User: My target is a phosphoesterase with this sequence: MLTICSDTHSLDGHALTGRTLEAVREADQVIHAGDFTSTSALDAFQDEAKRLDAVHGNADRMAVRDRLPTARIVEYEGIRFAVTHRKRGGATALSLFGRQREADVVVSGHSHQPSVVDADGLTLLNPGSHADPRGNRPGHAELEPAAGGLDGRLCQPDGTVFEEFRIEP

The starting design is an 85-residue minibinder: QKHEEEDEEIFRFLYNKLADLAKNGTNREIIEFLRILIAEFRRARGNPRRRKQLRELIEAAIDALEDRGGADEIIEEFEKEIEKQ

Where do they meet?

Reply: The site joins a target loop, K87, R88 and G89, to a helical stretch bearing T92, A93, S95, L96, R99, Q100 and R101. Binder helix 1 lies against that stretch, while helices 3 and 4 offer acidic side chains to K87, R88 and R101. Throughout, residues numbered above 85 are the target's and the others are the binder's. All structures and binding outcomes here are computed, not measured.

User: What does E59->Y do in helix 3?

Reply: It is predicted to strengthen binding and becomes the running best. Both side chains rest against R88, but the aromatic ring probably gives the arginine a broader surface.

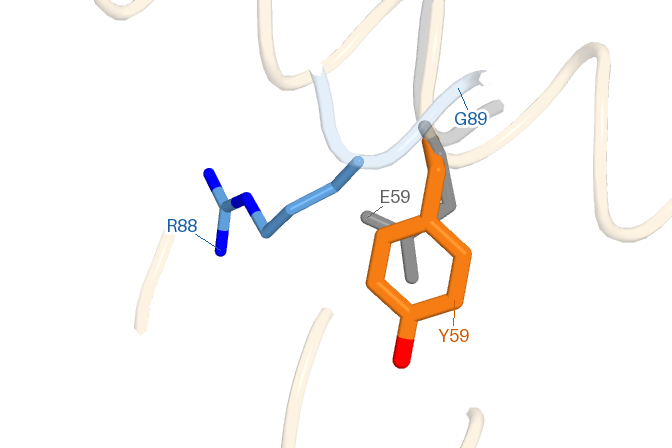
E59->Y beside R88 and G89, with the old side chain gray, the new one orange and target residues blue. These views use one predicted model apiece and draw its polar contacts as dashes; some don't hold up in repeat predictions, and the text doesn't count them.

User: With Y59 kept, what about D63->Q?

Reply: Computed binding goes down. Aspartate forms a salt bridge with R88, hydrogen bonds to the backbone of R88 and G89, and touches K87 and A93. Glutamine retains only the K87 contact and the R88 backbone bond, suggesting that a short acid suits this basic loop better.

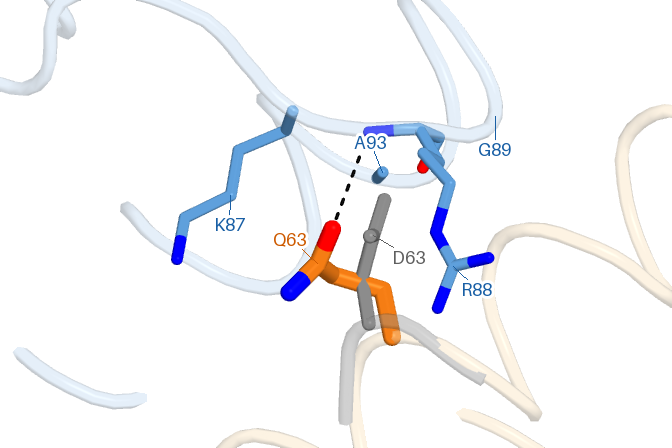
D63->Q with target K87, R88, G89 and A93.

User: And A60->L/D63->E?

Reply: This variant comes out far behind in the prediction, with no reliable placement on the target. A60 sits against T92 and A93, where leucine may not fit, though the longer acid at 63 could also be responsible.

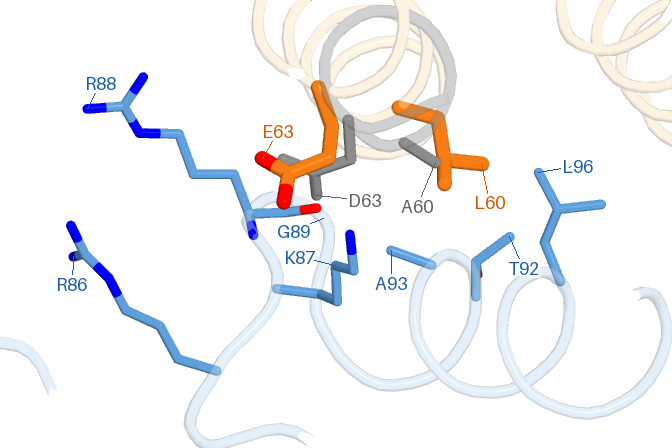
A60->L/D63->E near target K87, R88, T92 and A93.

User: How does A19->I fare in helix 1?

Reply: It is expected to reduce affinity. Alanine only grazes L96 and Q100, whereas isoleucine presses against L96 and R99. Elsewhere, D63 loses its packing against R88, so the added bulk may shift the binder.

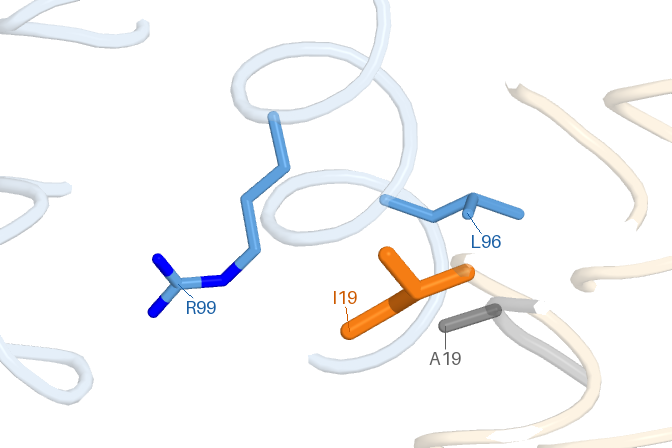
A19->I beside target L96 and R99.

User: What about K23->L in the same helix?

Reply: It underperforms in silico. Either side chain hardly reaches Q100, so leucine adds no packing. Y15 also loses its hydrogen bond to S95, which may account for the decline.

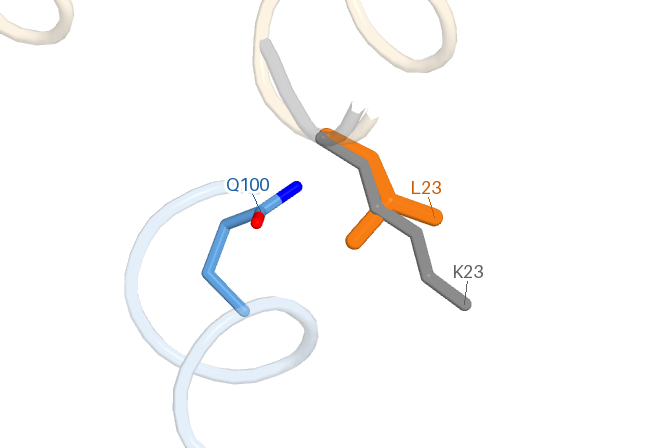
K23->L near target Q100.

User: What happens with A19->V/E56->D?

Reply: Computed binding goes up, and both swaps join the running best. Valine meets L96 and R99, Y15 gains packing against R99, and A22 and K23 do so against Q100. In helix 3, the shorter D56 gives up glutamate's hydrogen bond to T92, and D63 loses its R88 packing. Isoleucine at 19 reaches the same partners as valine, so those contacts alone do not explain the gain, and neither swap can take sole credit.

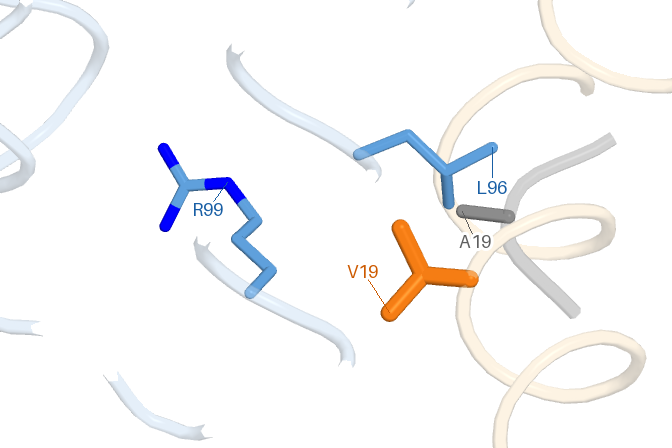
A19->V beside target L96 and R99.

User: From there, what does D56->F do?

Reply: It is predicted to weaken binding sharply, leaving no trustworthy bound arrangement. Aspartate just brushes G89 and T92, and a large ring may have no room so near the target's backbone.

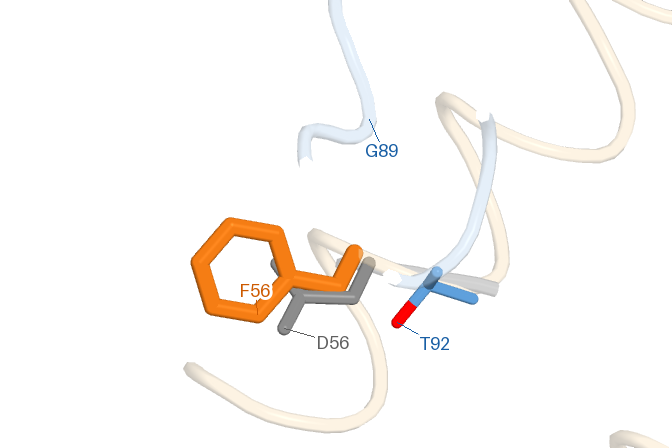
D56->F near target G89 and T92.

User: And D67->E, farther along helix 3?

Reply: This one comes out ahead in the prediction and is carried forward. Aspartate pairs with both K87 and R101, while glutamate pairs with R101 alone and D63 takes up K87. D56 settles against G89 and L57 against T92, although Y15, V19 and K23 lose some packing. The longer acid may let helix 3 seat better.

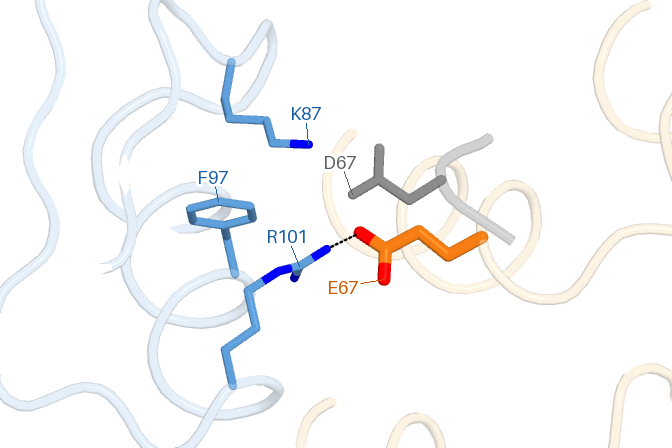
D67->E with target K87, F97 and R101.

User: How about R12->K/D63->A?

Reply: The pair is expected to reduce affinity. R12 in helix 1 loses a salt bridge to D120, D63 loses its own to K87, and neither replacement keeps a stable contact. Y15 regains packing against R99, apparently too little to compensate. Either missing bridge could matter.

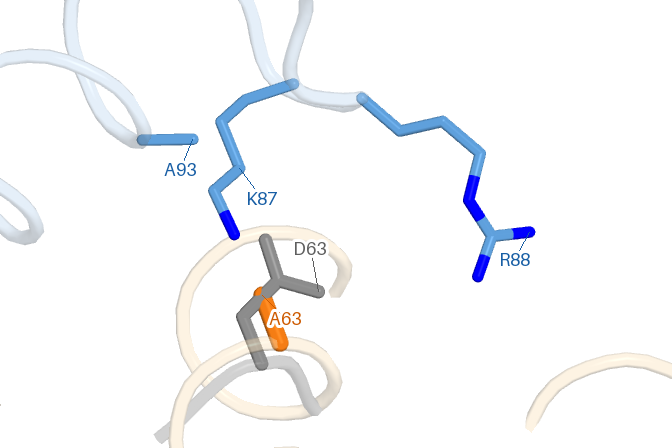
D63->A with target K87, R88 and A93.

User: What does E79->F do in helix 4?

Reply: Computed binding goes down. A salt bridge with R88 gives way to a ring lying against it. Even with added contacts from Y59 to G89 and from D63 and E67 to K87, charge seems more valuable than packing at this position.

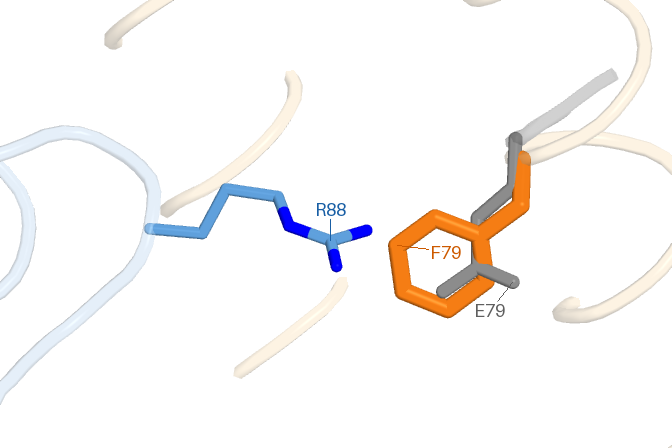
E79->F beside target R88.

User: And Y15->R/L57->Y?

Reply: It underperforms badly in silico. Y15 touches T92 and hydrogen bonds to S95 and R99. Arginine finds a salt bridge with D120 but puts positive charge next to R99. Position 57 contacts T92 either way, K23 gains a bridge to E102, and D63 switches from K87 to R88. Repulsion and lost hydrogen bonds at 15 are plausible causes, but the effects of the two swaps cannot be separated.

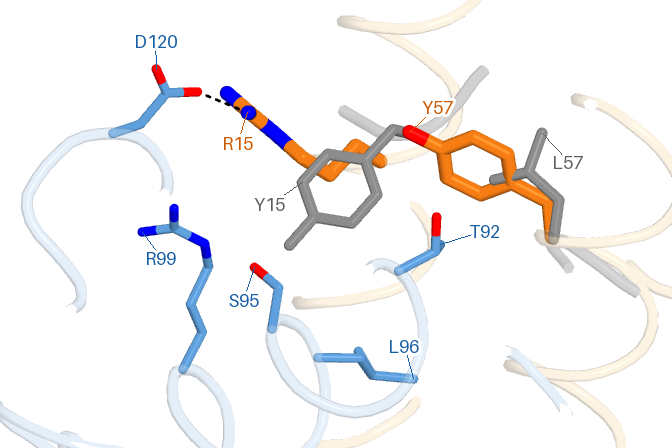
Y15->R/L57->Y with target T92, S95, L96, R99 and D120.

User: What about Y15->E alone?

Reply: It is predicted to weaken binding greatly, and the binder finds no dependable position. An acid might seem a match for R99, but the site appears to need tyrosine's combination of a ring for packing and a hydroxyl for hydrogen bonding.

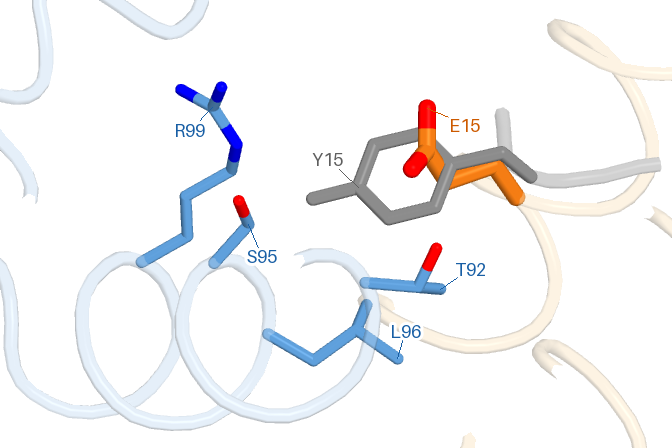
Y15->E with target T92, S95, L96 and R99.

User: How does I62->V/E79->I compare?

Reply: It comes out behind in the prediction. Position 62 in helix 3 only skims R88 with either residue, while isoleucine at 79 loses the salt bridge and scarcely reaches that arginine. Y59 gains packing against G89, and D63 against K87. The result echoes E79->F, though the valine may contribute.

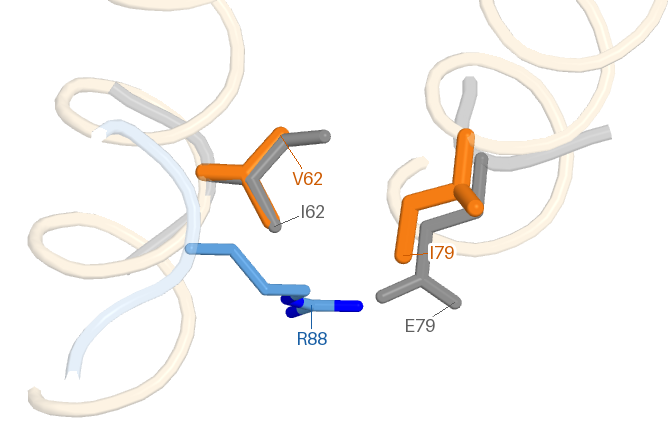
I62->V/E79->I near target R88.

User: What happens with A60->W?

Reply: Computed binding goes down steeply, with no credible docked structure. Alanine's methyl group fits against T92 and A93, and tryptophan probably forces the helices apart. That also fits the earlier variant containing leucine here.

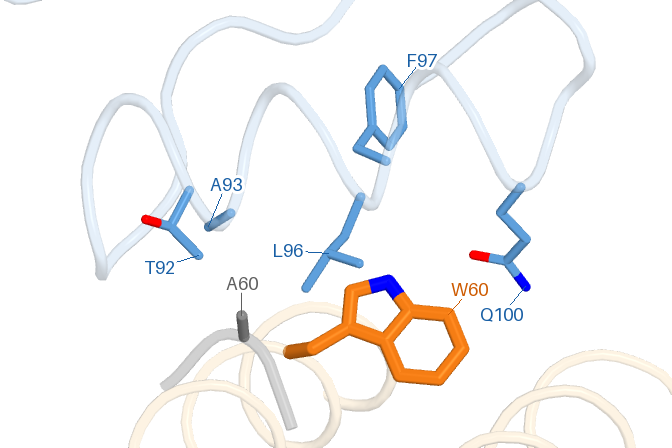
A60->W with target T92, A93, L96, F97 and Q100.

User: And A22->Y in helix 1?

Reply: It is expected to reduce affinity. Alanine touches Q100 and makes a backbone hydrogen bond with it. Tyrosine keeps the contact but loses the bond, perhaps because its bulk displaces the backbone.

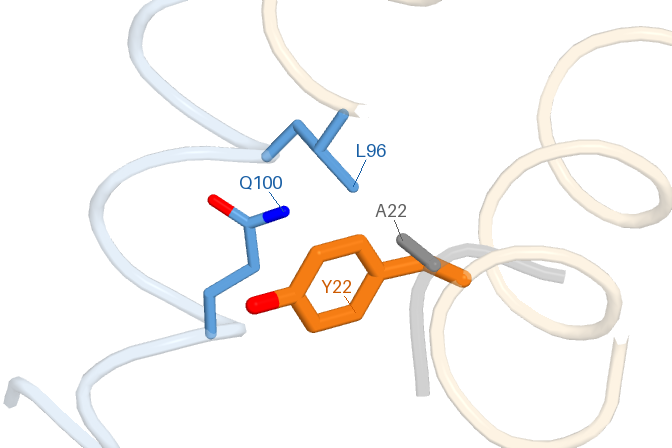
A22->Y near target L96 and Q100.

User: What about A64->V in helix 3?

Reply: It outperforms the running best in silico and is kept. Alanine lightly touches L96, valine lightly touches both L96 and Q100, and Y15 regains packing against R99. Valine may fill a little spare space, though such faint contacts do not establish the cause.

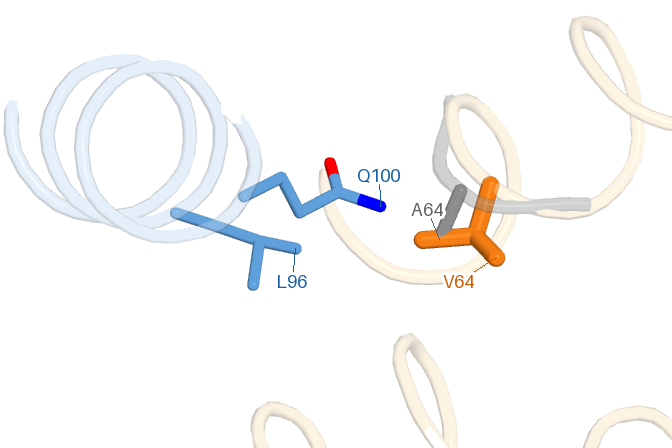
A64->V near target L96 and Q100.

User: How does A22->P/D56->K fare?

Reply: It falls far behind in the prediction, and no convincing complex remains. Beforehand, A22 rests against Q100 and D56 against G89 and T92. Proline can disrupt a helix, while lysine brings length and positive charge toward a basic loop, so either could be responsible.

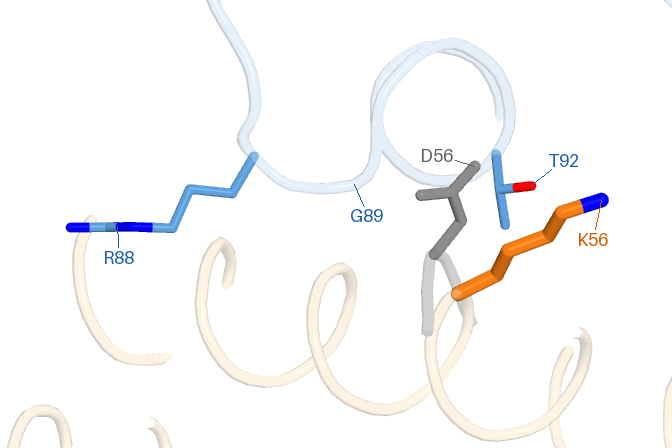
D56->K with target R88, G89 and T92.

User: Which design is best overall?

Reply: The variant carrying A19->V/E56->D/E59->Y/A64->V/D67->E is predicted to bind far better than the start, with a confidently modelled interface. Its sequence is: QKHEEEDEEIFRFLYNKLVDLAKNGTNREIIEFLRILIAEFRRARGNPRRRKQLRDLIYAAIDVLEERGGADEIIEEFEKEIEKQ

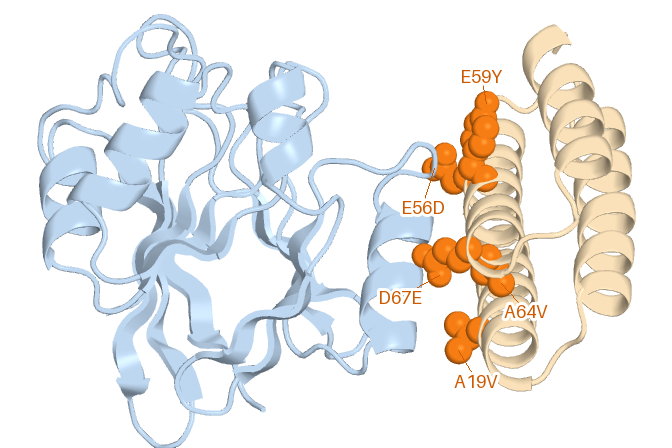
The whole final complex, with the target pale blue, the binder pale orange and side chains that differ from the start as orange spheres.

User: So what does this target want from a binder?

Reply: The predictions favor acids facing its basic residues: D63 for K87, E66 and E79 for R88, and glutamate over aspartate at 67 for R101. Position 59 differs, preferring tyrosine to glutamate against R88.

Along the target's helical stretch, they favor tyrosine at 15, packing and hydrogen bonding among T92, S95, L96 and R99. Hydrophobic F11 and L57 cover T92, L18 meets L96, and small alanines at 22 and 60 fit against Q100 and A93. Valine is favored at 64, while V19 and D56 are supported only as a pair.

The predictions argue against bulky residues at 22, 56 and 60, isoleucine at 19, leucine at 23, either charge in place of Y15, and removing the acids at 63 and 79.